# Point mutations in a minibinder against an HNH nuclease domain-containing protein

Target sequence: MANWTTENIKAVWEKAEVDKDHASNKYRKDQCGAWIKFDEYGNRYSSYGWEIDHITHVSKGGGDSLSNLRPLQWENNASRSDGRLKAVITSDGNKNVRVG

Starting binder, 92 residues: DIDLLALHNIEGYNVNLFLIIDGEAYLKIIIPPKDPKKKSEVKYMVMKYLLNEKTGKLKLIEKTKKPLSEKEMDKISDEAYKKYEEEEKKKQ

Modelled complex:
Amino acid sequence: MANWTTENIKAVWEKAEVDKDHASNKYRKDQCGAWIKFDEYGNRYSSYGWEIDHITHVSKGGGDSLSNLRPLQWENNASRSDGRLKAVITSDGNKNVRVG
Amino acid sequence: DIDLLALHNIEGYNVNLFLIIDGEAYLKIIIPPKDPKKKSEVKYMVMKYLLNEKTGKLKLIEKTKKPLSEKEMDKISDEAYKKYEEEEKKKQ
């Protein structure tokens, strides 16, 4: 896990999609539509666990600027083996479901 | 900047979340299940610290005495979020 400051984590969280029916400091959606919960950052034992992903991989010269960072639910993050983001988890109402 | 590596190595635990509310730092410790595939058997502990924001030093003030289930941890988390939201309103 990259060594992110608390400030970095909060800034990346704020890039996640806000849902009008839920408190945005507690729940948001990742780019795949999956629910993530702020205090589940780095928890791979929760369906709401999320991580910071480099949009351009570090191995391809991606930097740590906020513009190159995104929040992803941890299974969606783990599925990025070929560099292309492919949704594995998304939302159905108030819960996460597996797709594909 | 506060060194997250130093915070993650507090007491050698597997630390996964750090939340700061009103000068208090909440550290969630993940206790993995024996079998990683049995995710429902995960347990947690919470440690609460006073944070000296000028020095970055932490002083332990409270910790859970027994491992917490996911439901018990969720209750503590929800209570912390309510406190966090109340503090944010005071800044307005």
């Amino acid at each position: 896990m990259a060594n992110w400051t608390t400030e970095n984590i909060k800034a990346v969280w704020e890039k996640a999609e806000v849902d009008k029916d839920h408190a945005s400091n507690k729940y948001r959606k990742d780019q795949c539509g999956a629910w993530i919960k702020f205090d589940e950052y780095g928890n791979r034992y929760s369906s709401y666990g999320w991580e910071i992903d480099h949009i351009t991989h570090v191995s391809k010269g991606g930097g740590d600027s906020l513009s190159n960072l995104r929040p992803l639910q941890w299974e969606n993050n783990a599925s990025r083996s070929d560099g292309r983001l492919k949704a594995v988890i998304t939302s159905d109402g108030n819960k996460n479901v597996r797709v594909g | 900047d506060i060194d997250l590596l130093a915070l993650h190595n507090i007491e050698g635990y597997n630390v996964n979340l750090f939340l700061i509310i009103d000068g208090e730092a909440y550290l969630k410790i993940i206790i993995p299940p024996k079998d990683p595939k049995k995710k429902s058997e995960v347990k947690y502990m919470v440690m609460k610290y006073l944070l000296n924001e000028k020095t970055g030093k932490l002083k332990l003030i409270e910790k859970t005495k027994k491992p917490l289930s996911e439901k018990e941890m969720d209750k503590i988390s929800d209570e912390a979020y309510k406190k966090y939201e109340e503090e944010e309103k005071k800044k307005q």

The site on the target, an HNH nuclease domain-containing protein, centred on a loop from Phe38 to Tyr45. This target loop carried acidic Asp39 and Glu40, polar Asn43 and aromatic Tyr45, with the target's Lys26 and Lys37 nearby. The binder met it mainly with its strands, a loop and its second helix.

All structures and binding effects described here were computed, and none was measured. Each design made one mutation in the working design, the best binder up to that point.

## Tyr44 to Thr

Mutating binder Tyr44, in the third strand, to Thr gave a predicted loss. The tyrosine had hydrogen-bonded to target Asn43, and the mutant could not be placed reliably on the target. Threonine also has a hydroxyl but was probably too short to reach the same partner.

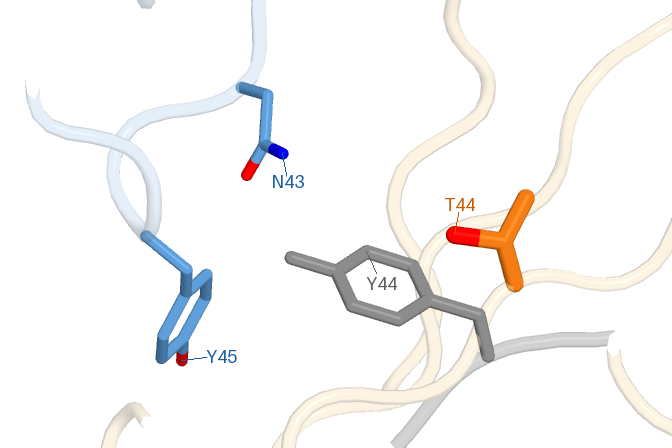
Binder Tyr44 to Thr beside target Asn43 and Tyr45, with the old side chain gray, the new one orange and target residues blue. Each close-up shows one of several predicted models, with close polar atoms joined by dashes; a bond that most other predictions lack is treated as absent in the text.

## Tyr81 to Glu

Predicted affinity fell when binder Tyr81, in the second helix, became Glu. The ring had rested against target Lys26, Phe38 and Asp39, with a hydrogen bond to the Asp39 backbone. No dependable binding mode emerged for the mutant, suggesting that a flexible acid was a poor substitute for this broad contact.

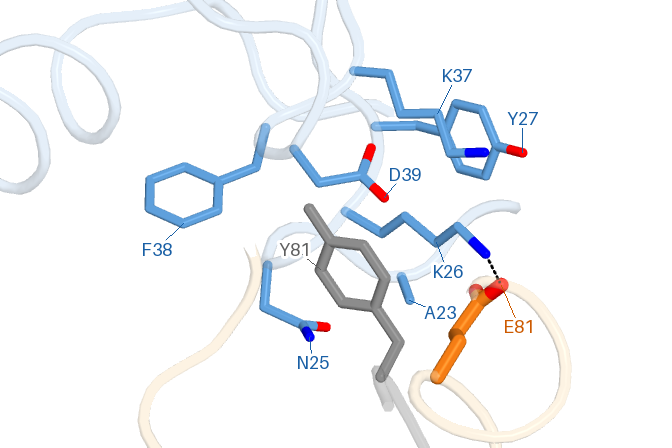
Binder Tyr81 to Glu among target residues including Lys26, Phe38 and Asp39.

## Ser77 to Ile

Changing binder Ser77, also in the second helix, to Ile gave a large predicted gain, and this became the working design. A hydrogen bond to target Asp39 gave way to packing against the same residue, so a branched nonpolar side chain apparently served better even beside an acid.

Changes elsewhere may have contributed. Binder Ile2 met target Phe38, binder Asp3 formed a salt bridge with target Lys10, and the binder Leu4 backbone hydrogen-bonded to target Thr6. Binder Asp1 no longer lay near the like charge of target Glu7, although binder Tyr81 lost its contact with target Phe38 and its hydrogen bond to target Asp39.

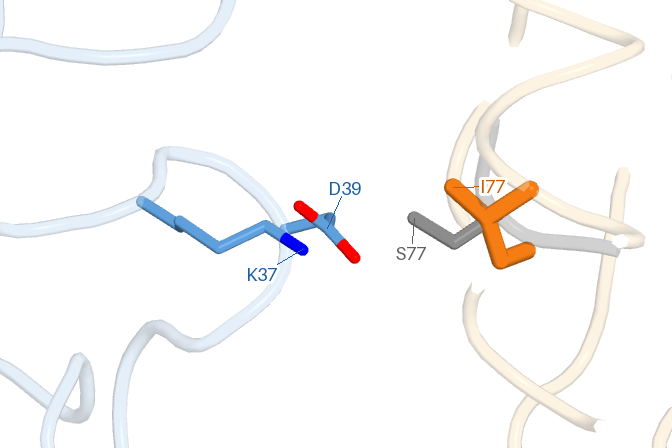
Binder Ser77 to Ile beside target Lys37 and Asp39.

## Lys39 to Ser

Replacing binder Lys39, a loop residue, with Ser left predicted affinity about level, and the mutation was not kept. Lysine had lain against target Tyr45 and Trp74, whereas serine only grazed Tyr45. Binder Leu4 lost contacts with target Thr6 and Tyr41, while binder Asp74 moved clear of the like charge of target Asp39. Either these changes offset one another or each mattered little.

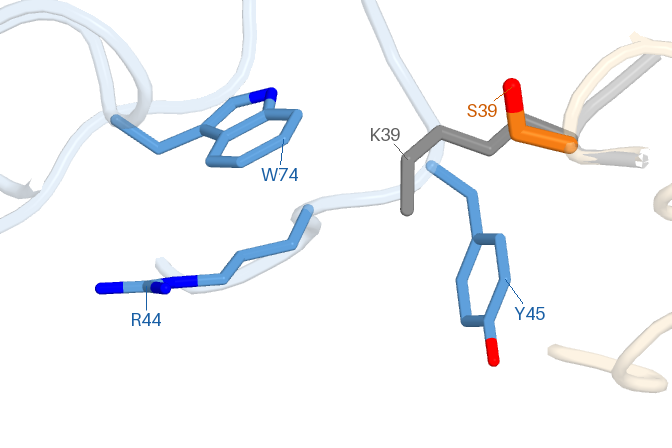
Binder Lys39 to Ser near target Arg44, Tyr45 and Trp74.

## Leu17 to Arg

A large predicted loss followed the mutation of binder Leu17, in the first strand, to Arg. Leucine had touched target Asp39 and Tyr41, while arginine touched target Phe38 and Asp39 and hydrogen-bonded to the Phe38 backbone. The recently gained contacts of binder Ile2, Asp3 and Leu4 disappeared. Accommodating the long, charged side chain seemed to cost more than its new bond returned.

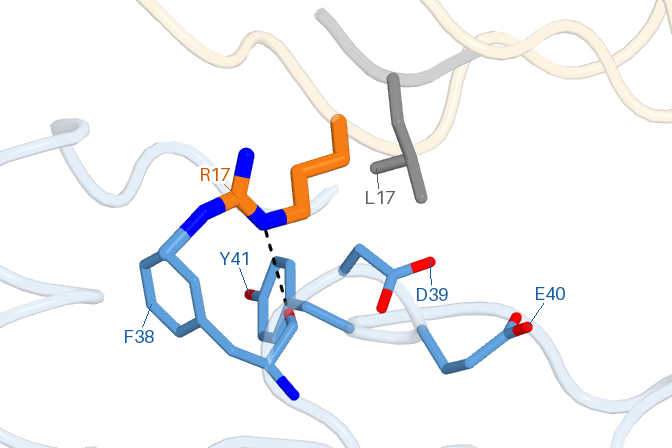
Binder Leu17 to Arg beside target Phe38, Asp39, Glu40 and Tyr41.

## Leu17 to Ala

With binder Leu17 changed to Ala, predicted affinity fell, though less steeply. Alanine contacted target Asp39 and Glu40 but not Tyr41. The same N-terminal contacts were lost, and binder Asp1 again approached target Glu7. New contacts from binder Leu5 and Phe18 to target Asn3 and Thr6, respectively, did not compensate. Both replacements suggested that leucine's shape suited this arrangement.

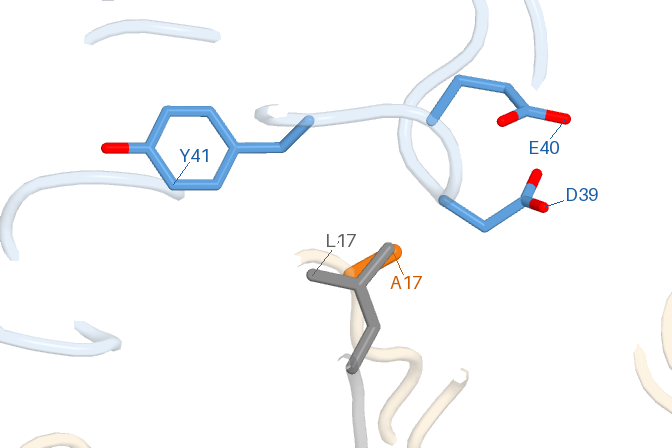
Binder Leu17 to Ala beside target Asp39, Glu40 and Tyr41.

## Asp1 to Gln

Predicted affinity rose when the binder's N-terminal Asp1 became Gln, and the mutation joined Ile77 in the working design. Aspartate had only brushed target Lys10, and glutamine made no lasting contact. Binder Leu4 and Asp74 lost the same interactions as in the neutral Lys39 to Ser design, so the contacts did not explain the gain.

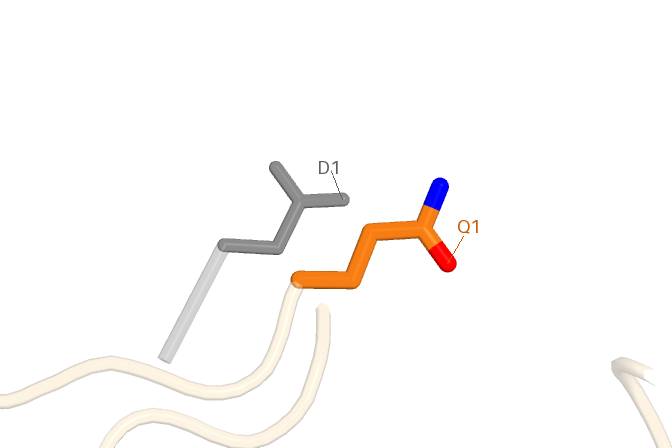
Binder Asp1 to Gln, with no target residue near enough to draw.

## Tyr81 to Asp

Mutating binder Tyr81 to Asp caused a large predicted loss. In the working design, the tyrosine now lay against target Asn25 and Lys26 and hydrogen-bonded to the Asn25 backbone. The short acid probably could not cover that surface, and the mutant's position on the target was uncertain.

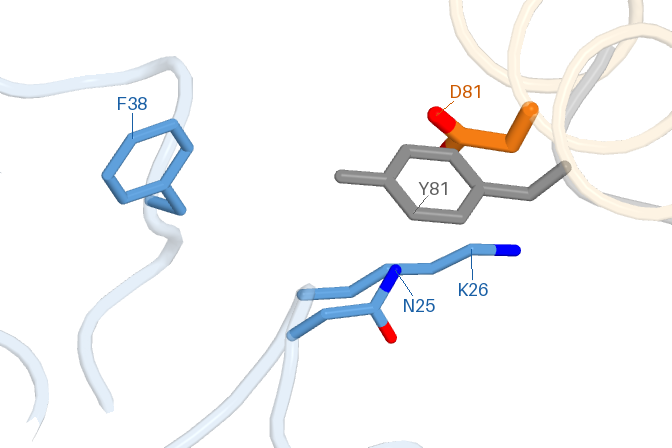
Binder Tyr81 to Asp near target Asn25, Lys26 and Phe38.

## Tyr81 to Glu, with Gln1 and Ile77 present

Binder Tyr81 to Glu, repeated in this background, sharply lowered predicted affinity. Glutamate formed a salt bridge with target Lys26 but gave up the contacts with target Asn25. The binder shifted: its Asn16 gained a hydrogen bond to the target Tyr41 backbone, while its Ile2 and Asp3 lost contacts. A complementary charge apparently could not replace the ring and its hydroxyl.

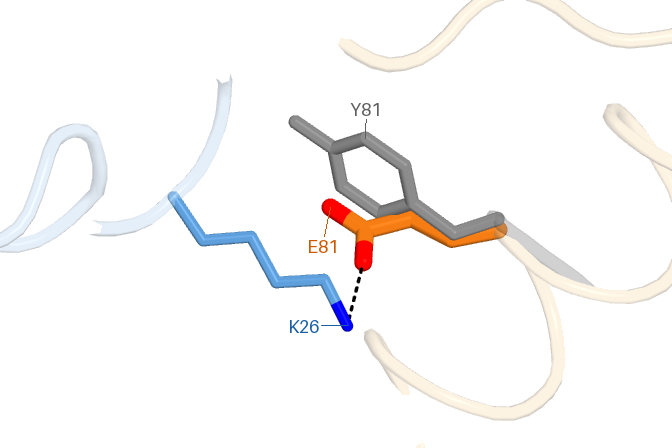
Binder Tyr81 to Glu beside target Lys26, with the old binder overlaid on the new pose.

## Val42 to Met

Changing binder Val42, in the loop before the third strand, to Met brought a large predicted loss. Valine had sat against target Tyr45, and no reliable complex was modelled with methionine. The longer side chain may have fitted poorly beside the ring despite remaining nonpolar.

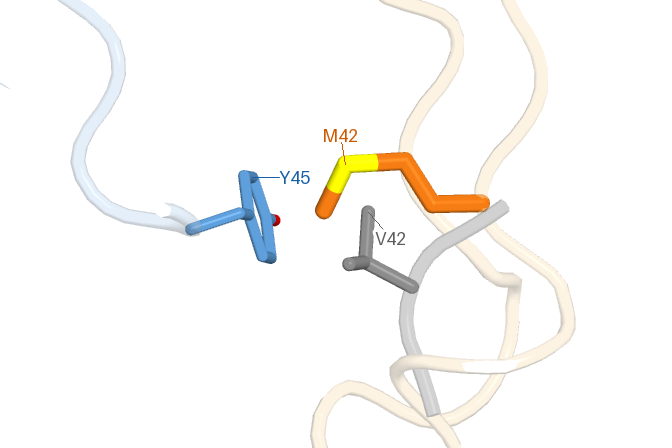
Binder Val42 to Met beside target Tyr45.

## Asp78 to Glu

Predicted affinity fell when binder Asp78, in the second helix, was lengthened to Glu. The salt bridge with target Lys26 survived, but binder Tyr81, one turn along, lost its packing and hydrogen bond with target Asn25. The extra methylene thus seemed to disturb a neighbour while preserving the charge pair.

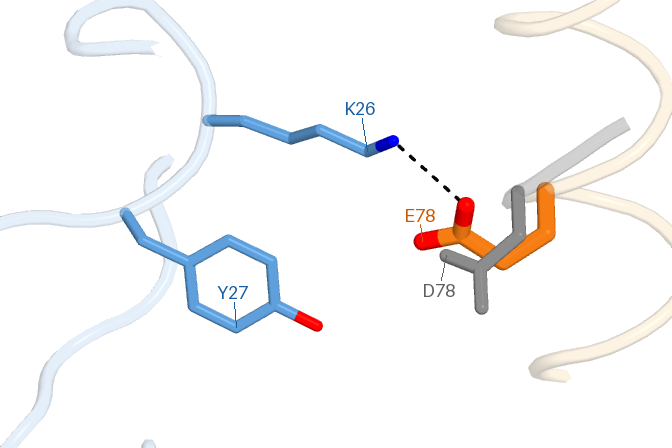
Binder Asp78 to Glu near target Lys26 and Tyr27.

## Tyr81 to Leu

Replacing binder Tyr81 with Leu produced a large predicted loss. Leucine met target Phe38 instead of Asn25 and Lys26, and the binder moved. Its Asn16 and Ile77 gained contacts, but its Ile2, Asp3 and Leu17 lost some, and its Asp74 approached the like charge of target Asp39. Hydrophobicity alone, like negative charge, appeared insufficient here.

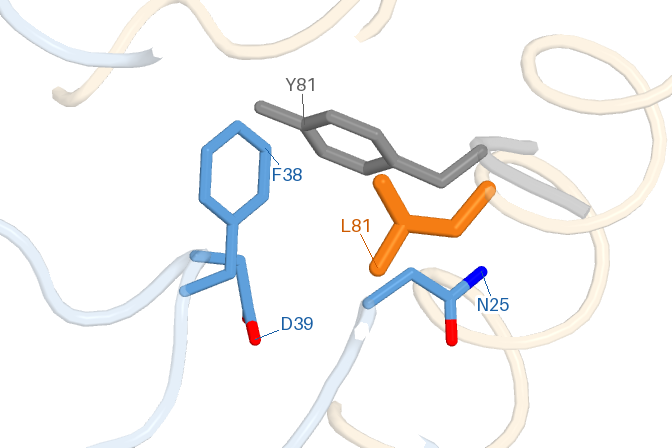
Binder Tyr81 to Leu near target Asn25, Phe38 and Asp39, with the old binder overlaid on the new pose.

## Val42 to Lys

Predicted affinity fell steeply on mutating binder Val42 to Lys. Valine had contacted target Tyr45, whereas the mutant had no well-defined placement. Since methionine fared similarly, length or the loss of valine's compact branching was a likelier cause than charge alone.

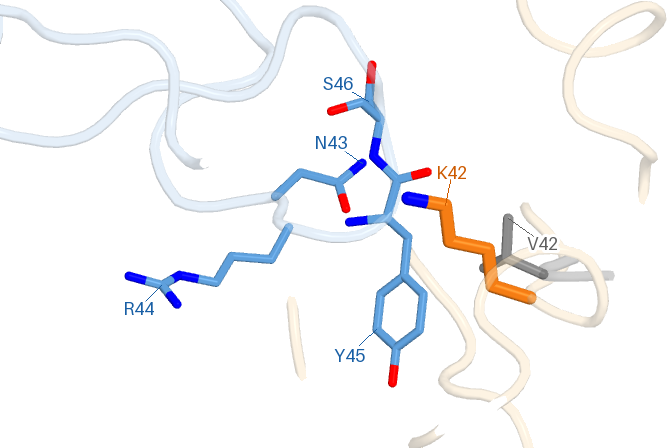
Binder Val42 to Lys near target Asn43, Arg44, Tyr45 and Ser46, with the variant overlaid on the earlier pose.

## Val46 to Phe

Mutating binder Val46, in the third strand, to Phe gave a predicted gain and was carried into the working design. Neither side chain contacted the target consistently, but the binder repositioned. Its Asn16 gained hydrogen bonds to the backbones of target Asp39 and Tyr41 and settled against Tyr41, while binder Ile2 and Asp3 lost contacts. The benefit was probably indirect, with the larger side chain altering how the binder presented its strands.

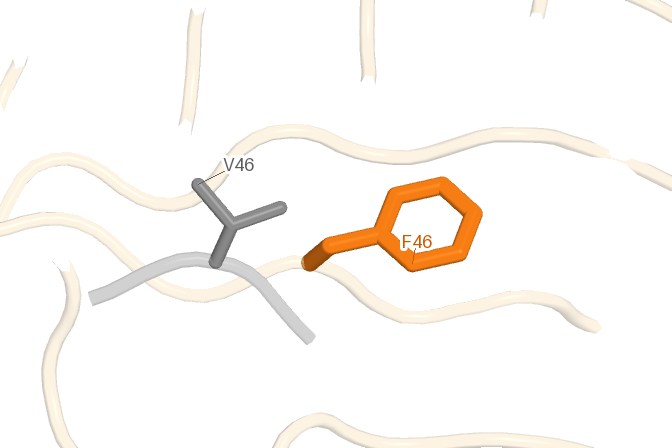
Binder Val46 to Phe, with no target residue near enough to draw.

## Asp74 to Pro

A large predicted loss came with changing binder Asp74, in the second helix, to Pro. Aspartate had formed a salt bridge with target Lys37 while lying near the like charges of target Asp39 and Glu40. Proline had no steady partner, and the binder shifted, losing the packing of its Asn16 against target Tyr41 and the bridge from its Asp78 to target Lys26. These losses, perhaps with distortion of the helix, seemed to outweigh any relief from repulsion.

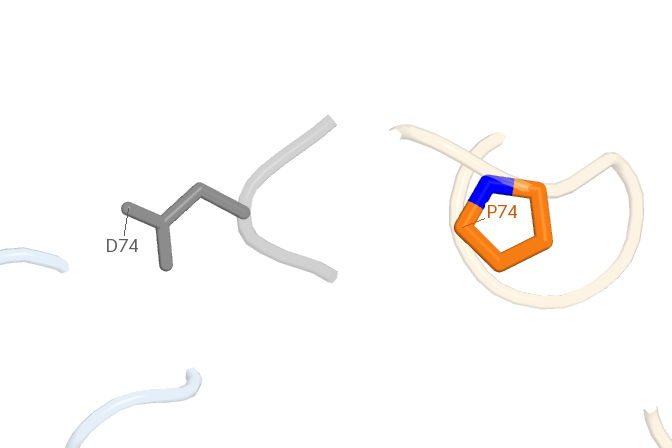
Binder Asp74 to Pro, with the old binder overlaid on the new pose and no target residue near enough to draw.

## Phe18 to Asp

Changing binder Phe18, in the first strand, to Asp made predicted affinity fall sharply. The ring had rested against target Asp39, and the mutant yielded no trustworthy complex. Aspartate probably both removed packing surface and set one negative charge against another.

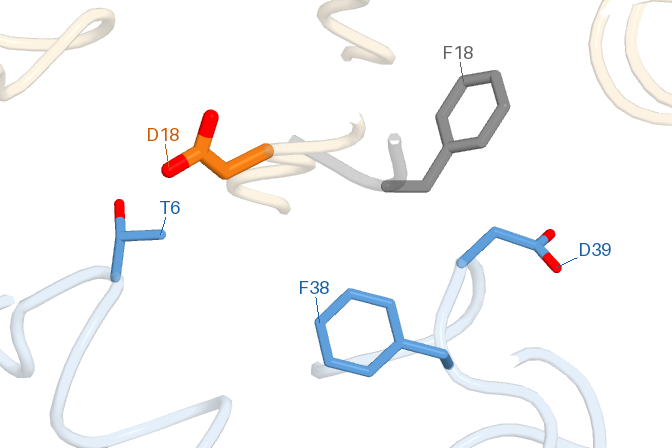
Binder Phe18 to Asp near target Thr6, Phe38 and Asp39, with the variant overlaid on the earlier pose.

## Asp1 to Gln, Val46 to Phe and Ser77 to Ile together

The best design carried these three mutations. It showed a large predicted gain over the start, and its interface was modelled with confidence.

Final binder: QIDLLALHNIEGYNVNLFLIIDGEAYLKIIIPPKDPKKKSEVKYMFMKYLLNEKTGKLKLIEKTKKPLSEKEMDKIIDEAYKKYEEEEKKKQ

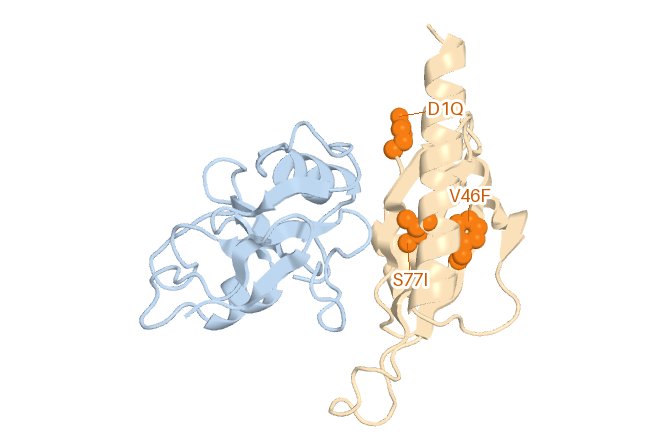
The final complex, with the target pale blue, the binder pale orange and side chains that differ from the start as orange spheres.

## What the predictions favored

Around target Asp39, the predictions favored nonpolar packing from binder Ile77 and Phe18. Polar contacts accompanied it: binder Asn16 hydrogen-bonded to the target loop's backbone, and binder Lys28 paired with target Asp39 and Glu40, although neither binder position was mutated. Along the binder's second helix, they favored Tyr81 against target Asn25 and Lys26, a short acid at position 78 for target Lys26, and Asp over Pro at position 74 near target Lys37. Further along the target loop, binder Tyr44 supplied the reach to target Asn43, and compact binder Val42 suited target Tyr45, while binder Lys39 tolerated serine. Binder Gln1 and Phe46 were favored without steady contacts of their own.

The predictions argued against acids or leucine at binder position 81, long side chains at 42, threonine at 44, arginine or alanine at 17, aspartate at 18, glutamate at 78 and proline at 74. At positions 17 and 81, a new hydrogen bond or salt bridge did not make up for losing the original fit.